Researcher: The target is 7,8-dihydroneopterin aldolase from Bacteroidota.

Target sequence: METKIPIGIIELEEMEFYAYHGCFKEENVVGNRFLANIAIKTDMGRPMQTDKIEDALNYVKVYELVRTEMQQTSNLLEHVTARIIDSLYRHFPEIQWCRVKVSKMNPPMGGQMKRVSVTLER

Starting minibinder: QLLEIFLRYYRKNGFSVAQALENLEFKLRIMAEEAADDDDDDGDERVEALRRIVAYFQKKYRQQQRRQQ

Modeller: Every structure and effect on binding here is a prediction, presumably a reasonable guess, and none is a measurement.

Researcher: What do the binder mutations Q19M, E22K and F26D do? In helix 2, Q19 hydrogen-bonds to target Q112, E22 forms a salt bridge with target R33, and F26 lies against target E16, F17, Y18 and R33.

Modeller: They are predicted to be deleterious, so the starting design remains the incumbent. All three positions lose steady contact and the pose shifts. Lysine near target R33 and aspartate near target E16 may both be repelled.

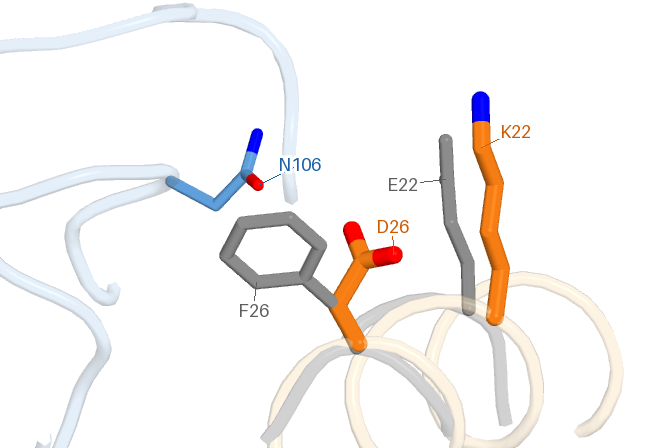
F26D and E22K with target N106, the old binder overlaid on the new pose; old side chains are gray, new ones orange and target residues blue. Dashes in these pictures mark polar contacts in a single prediction; the text follows the consensus of the predictions, so the two can differ.

Researcher: And Y10M with E22D? Y10, in helix 1, touches target V30, while E22 pairs with target R33.

Modeller: Predicted binding is greatly reduced. The binder cannot be placed with confidence, so contacts cannot show whether the lost ring or the shorter acid matters more.

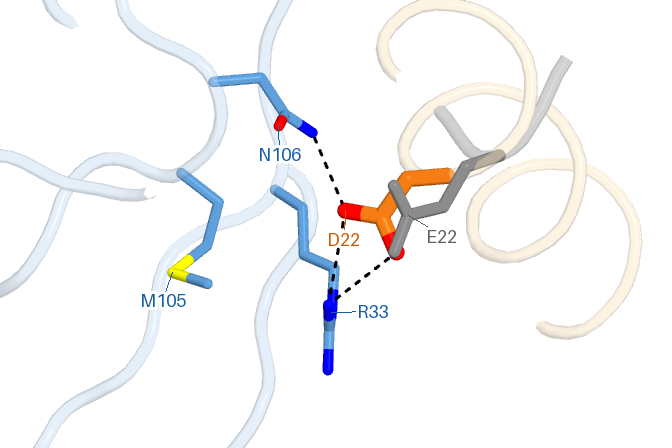
E22D with target R33, M105 and N106.

Researcher: What about Q19Y, F26Y and K27W? Q19 reaches target Q112, F26 covers the target's Y18 strand, and neighbouring K27 touches target Y18 and hydrogen-bonds to target Y20.

Modeller: This variant is predicted to bind far more weakly, and its pose is uncertain. Three enlarged side chains may crowd helix 2 off the surface.

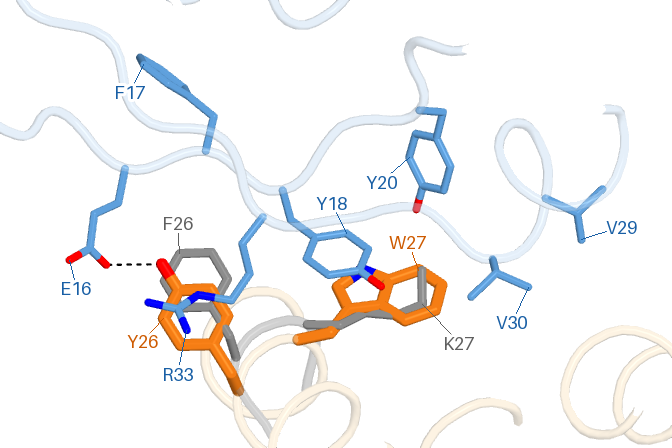
F26Y and K27W with target F17, Y18, Y20 and R33.

Researcher: How about F15Y, E22D and N23S? Loop residue F15 rests on target N106. E22 and N23 touch target R33, and N23 hydrogen-bonds to target N32.

Modeller: The modelled interaction gets weaker. Y15 adds hydrogen bonds to target N32 and the N106 backbone, and D22 keeps the salt bridge, but S23 only grazes the target. Shortening two helix 2 side chains may cost more than the tyrosine returns.

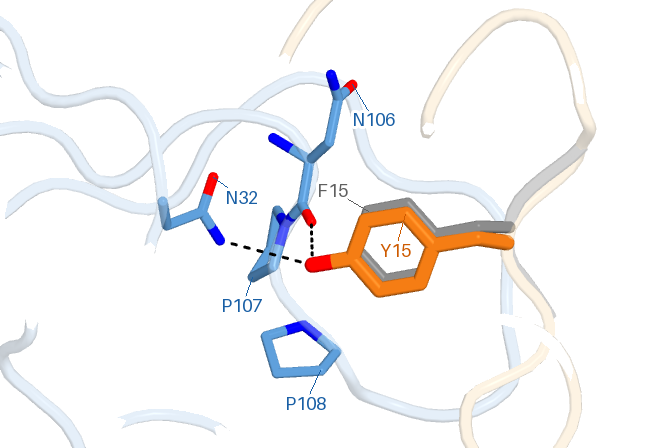
F15Y with target N32, N106 and P108.

Researcher: What if F15W, F26Y and K27M alter those contacts with target N106, Y18 and Y20?

Modeller: The variant is predicted to bind worse. W15 still meets target N106, Y26 hydrogen-bonds to the backbone of target E16, and M27 lies against both target tyrosines without lysine's hydrogen bond. These contacts do not clearly explain the decline.

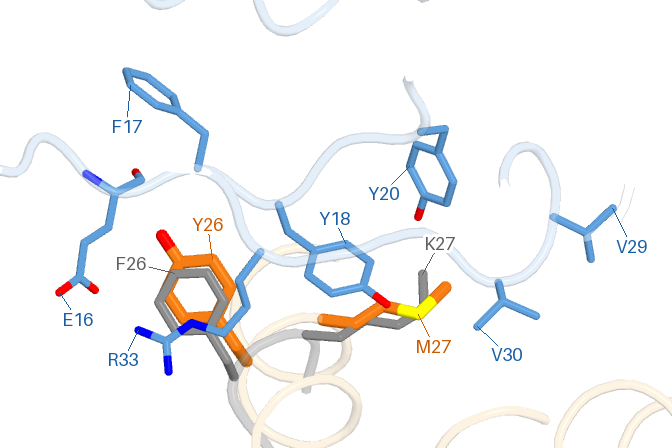
F26Y and K27M with target E16, Y18 and Y20.

Researcher: And F15W, K27G and D37E? F15 touches target N106 and K27 the two target tyrosines, while D37, further along helix 2, has no steady contact.

Modeller: Predicted binding is essentially unchanged, and the incumbent stays. G27 hardly reaches target Y18 and binder E22 loses its salt bridge, but E37 pairs with target R67, and binder I5 and I30 meet target V29 and Y18. Gains and losses may cancel.

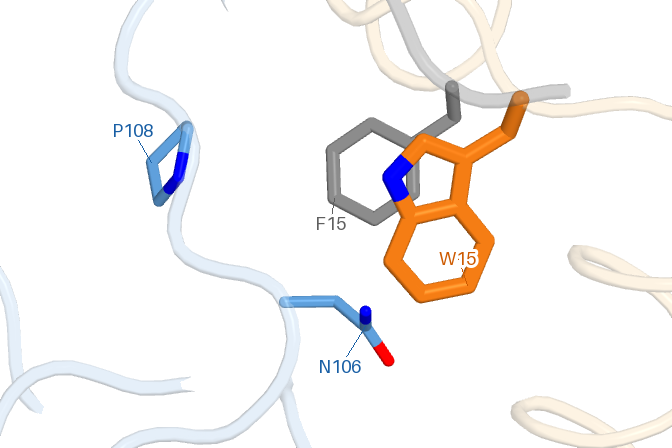
F15W with target N106 and P108.

Researcher: What of G14Y, N23D and K27M? The loop backbone at G14 hydrogen-bonds to target Q112, N23 to target N32, and K27 to target Y20.

Modeller: They are predicted to be strongly deleterious, and no reliable pose emerges. Glycine allows backbone angles that other residues resist, so a strained loop is one possible cause.

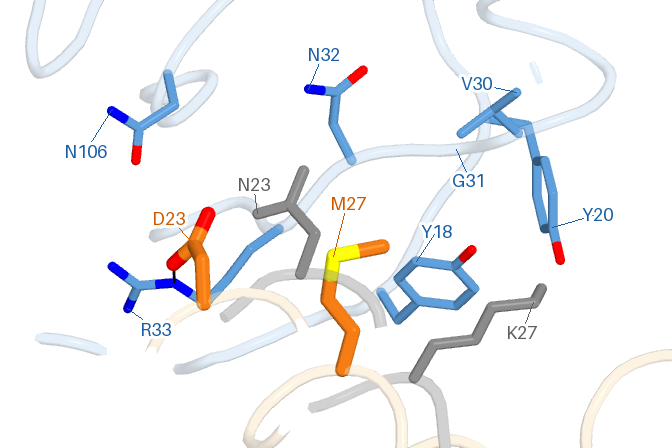
K27M and N23D with target Y18, Y20, N32 and R33.

Researcher: F15Q and F26L replace the rings against target N106 and the target's Y18 strand. What happens?

Modeller: The modelled interaction gets much weaker, with no dependable placement. Flat aromatic faces may suit these surfaces better than an amide and a branched side chain.

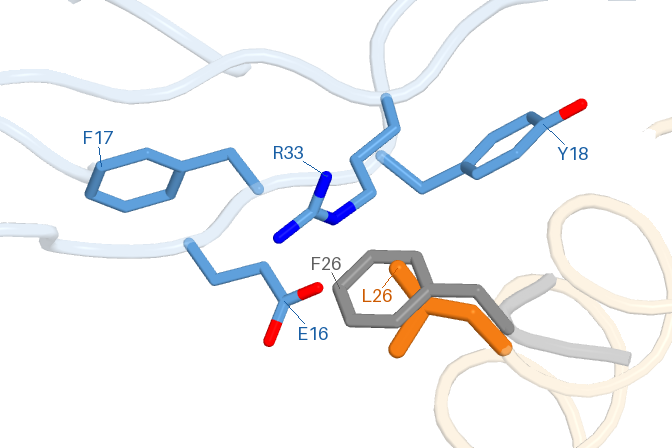
F26L with target E16, F17, Y18 and R33.

Researcher: And N13F with Q19H? N13, in helix 1, touches target P108, and Q19 bonds to target Q112.

Modeller: Predicted binding is reduced. H19 keeps the bond, and F13 adds contact with target F24 and a backbone hydrogen bond to target G110. However, binder E22 and N23 no longer nestle against target R33, which may outweigh those gains.

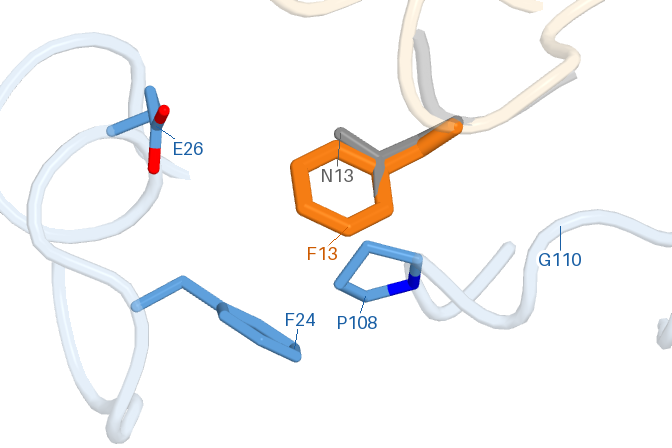
N13F with target F24, P108 and G110.

Researcher: What about D37R in helix 2 and L50F in helix 3? Neither old residue has a steady target contact.

Modeller: The pair is predicted to be beneficial, and this variant becomes the incumbent. Neither new residue makes steady contact either, so the contacts leave the gain unexplained.

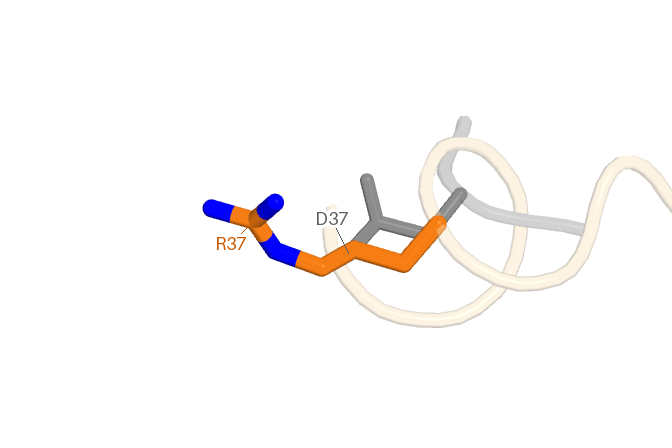
D37R, with no target residue near enough to draw.

Researcher: On that background, what do F15S and F26D do to the sites facing target N106 and Y18?

Modeller: The variant is predicted to bind far worse, and its position is unresolved. Small polar groups probably cannot replace the packing of two rings, and aspartate again faces acidic target E16.

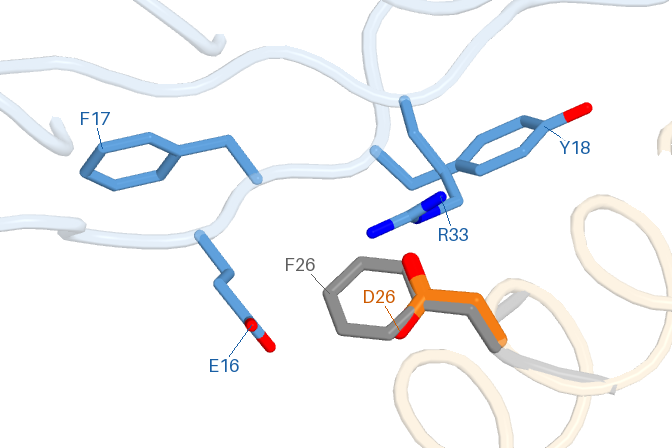
F26D with target E16, F17, Y18 and R33, the variant overlaid on the earlier design's pose.

Researcher: And F6L with G14Y? F6, in helix 1, touches target V30, and G14 now just brushes target Q112.

Modeller: They are predicted to be deleterious. L6 keeps its contact, and Y14 hydrogen-bonds to target N32 and N106 while covering target P107 and P108. Binder Y9 loses target E27 and P108, and binder F15 loses target N106, suggesting that the new ring displaces useful contacts.

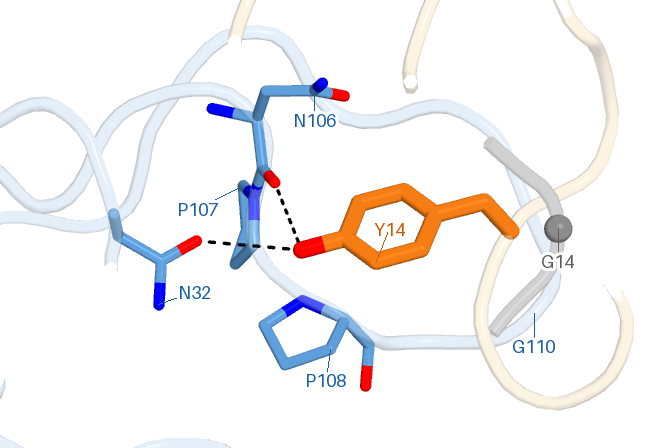
G14Y with target N32, N106, P107 and P108.

Researcher: How do N13V and G14T fare, where the old residues meet target P108 and skim target Q112?

Modeller: The variant is predicted to bind more weakly. V13 keeps its contact and T14 grazes target G110, but binder Y9 again loses target P108. Two beta-branched residues may distort the turn out of helix 1.

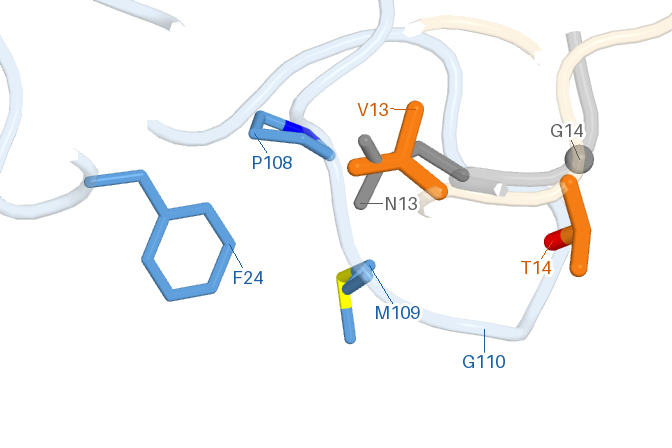
N13V and G14T with target F24, P108 and G110.

Researcher: What about Y9F and I30S? Y9, in helix 1, lies against target E26, E27, V30 and P108. I30, in helix 2, has no steady contact.

Modeller: Predicted binding is improved, and both mutations are kept. F9 retains the same partners, so the hydroxyl appears dispensable. S30 just brushes target Y18, and binder R37 now meets target R67. Either mutation could be responsible.

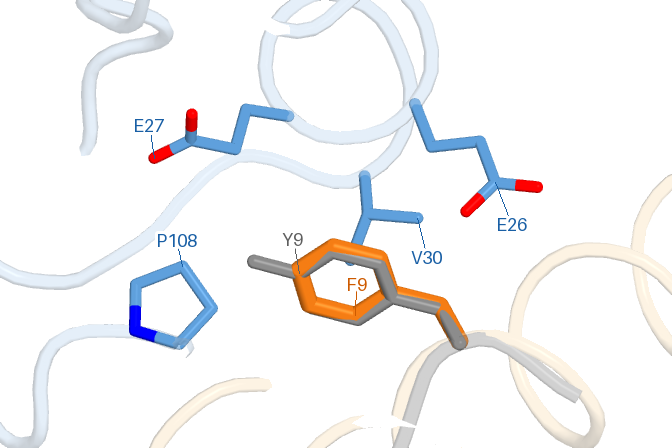
Y9F with target E26, E27, V30 and P108.

Researcher: And F6L, F9I and K27M? Both rings touch target V30, and K27 still meets target Y18 and Y20.

Modeller: Predicted binding is sharply reduced, with no trustworthy pose. Isoleucine may be unable to span target V30 and P108 as a ring does, though the other two mutations also appear in earlier setbacks.

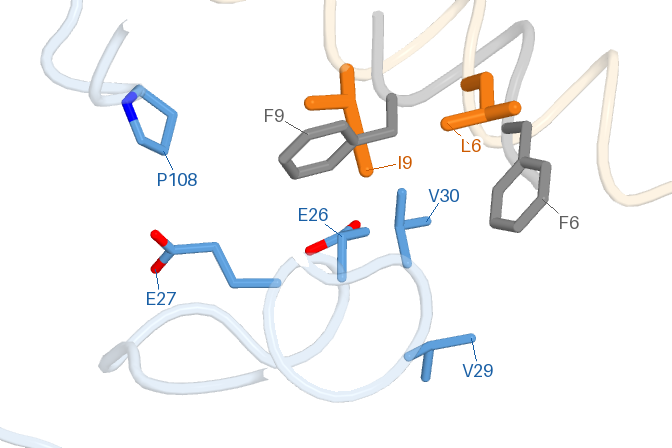
F9I and F6L with target E26, E27, V30 and P108.

Researcher: What do F6H, N23L and K27G do? F6 touches target V30, while N23 and K27 hydrogen-bond to target N32 and Y20.

Modeller: The variant is predicted to bind more tightly and becomes the incumbent. H6 keeps its contact, L23 lies against target Y18, N32 and R33, and G27 makes only glancing contact. Binder I5 gains target V29, and binder F50 reaches target Y18. Nonpolar packing may more than repay the lost hydrogen bonds, with glycine perhaps making room for F50.

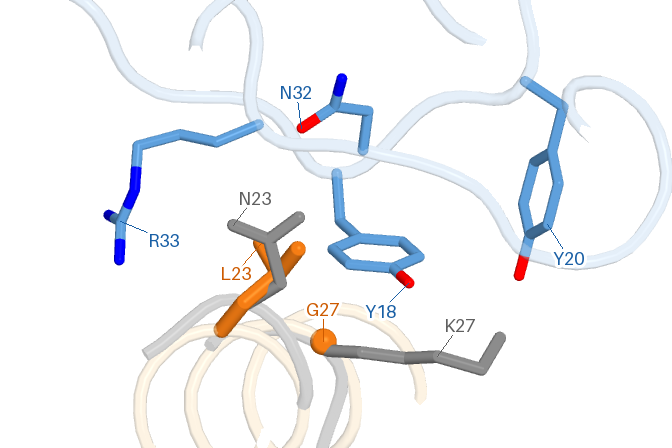
N23L and K27G with target Y18, Y20, N32 and R33.

Researcher: How about F15R, L23F and F26S? F15 rests on target N106, and L23 and F26 share target Y18 and R33.

Modeller: They are predicted to be highly deleterious, leaving the pose in doubt. A ring at binder position 23 may be no substitute for one at 26, though the arginine could also contribute.

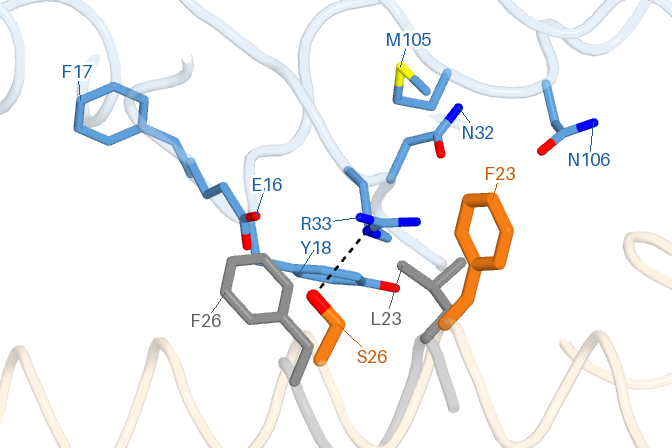
L23F and F26S with target F17, Y18, N32 and R33.

Researcher: And Q1N, F15Y and M31A? Terminal Q1 has no steady contact, F15 meets target N106, and M31, in helix 2, grazes target Y20.

Modeller: The modelled interaction gets stronger, and all three carry forward. N1 and A31 make no steady contact, and Y15 only skims target N32, M105 and N106, so the contacts offer no clear reason.

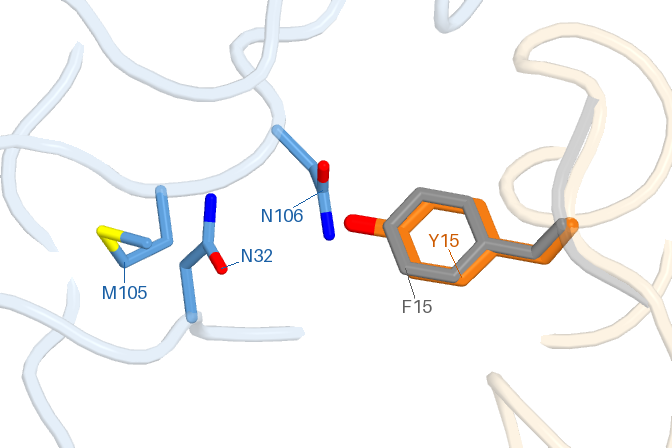
F15Y with target N32, M105 and N106.

Researcher: What about L2I, I5V and G27I? In helix 1, L2 brushes target V29 and I5 rests on it. G27 scarcely reaches target Y18.

Modeller: The variant is predicted to bind much worse. I2 has no steady contact and V5 only grazes the target. I27 meets target Y18, but binder L23 loses that contact and binder E22 its salt bridge. Bulk at 27 may lever helix 2 away, while valine shortens helix 1's reach.

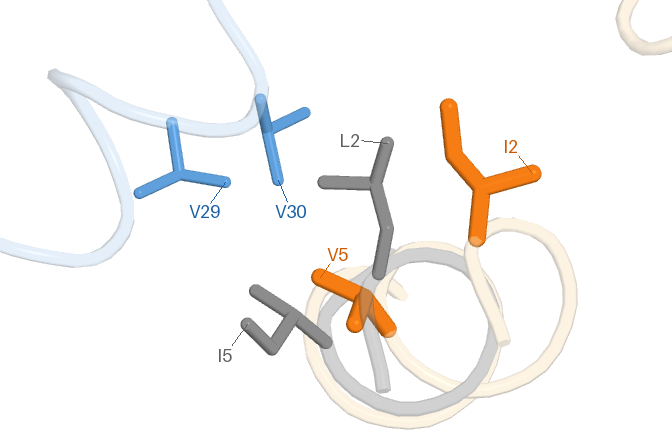
I5V and L2I with target V29 and V30.

Researcher: Which design is best overall?

Modeller: The one carrying Q1N, F6H, Y9F, F15Y, N23L, K27G, I30S, M31A, D37R and L50F. It is predicted to bind far better than the start, with a confidently modelled interface.

Final sequence: NLLEIHLRFYRKNGYSVAQALELLEFGLRSAAEEAARDDDDDGDERVEAFRRIVAYFQKKYRQQQRRQQ

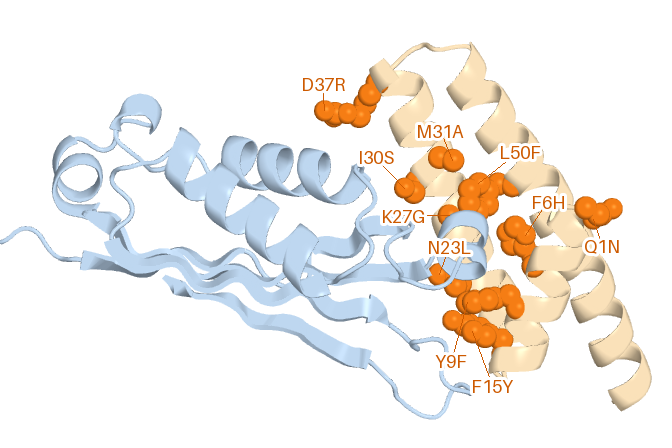
The final complex, with the target pale blue, the binder pale orange and side chains that differ from the start as orange spheres.

Researcher: What does this target want from a binder?

Modeller: Every variant combines mutations, so individual preferences are inferences. The predictions favor nonpolar packing around target Y18, from phenylalanine at binder positions 26 and 50 and leucine at 23, with glycine leaving room at 27. In helix 1, they favor a ring at 9 spanning target V30 and P108, supported by I5 on target V29, H6 and Y10 on target V30, and N13 on target P108. Complementary charges accompany this packing: binder E22, E34 and R37 pair with target R33, R67 and E64, respectively.

The predictions disfavor every variant that replaces binder F26 or E22, alters binder N13, G14 or Q19, or puts methionine, isoleucine or tryptophan at 27. They also caution against adding contacts at the expense of existing packing on target P108, Y18 and R33.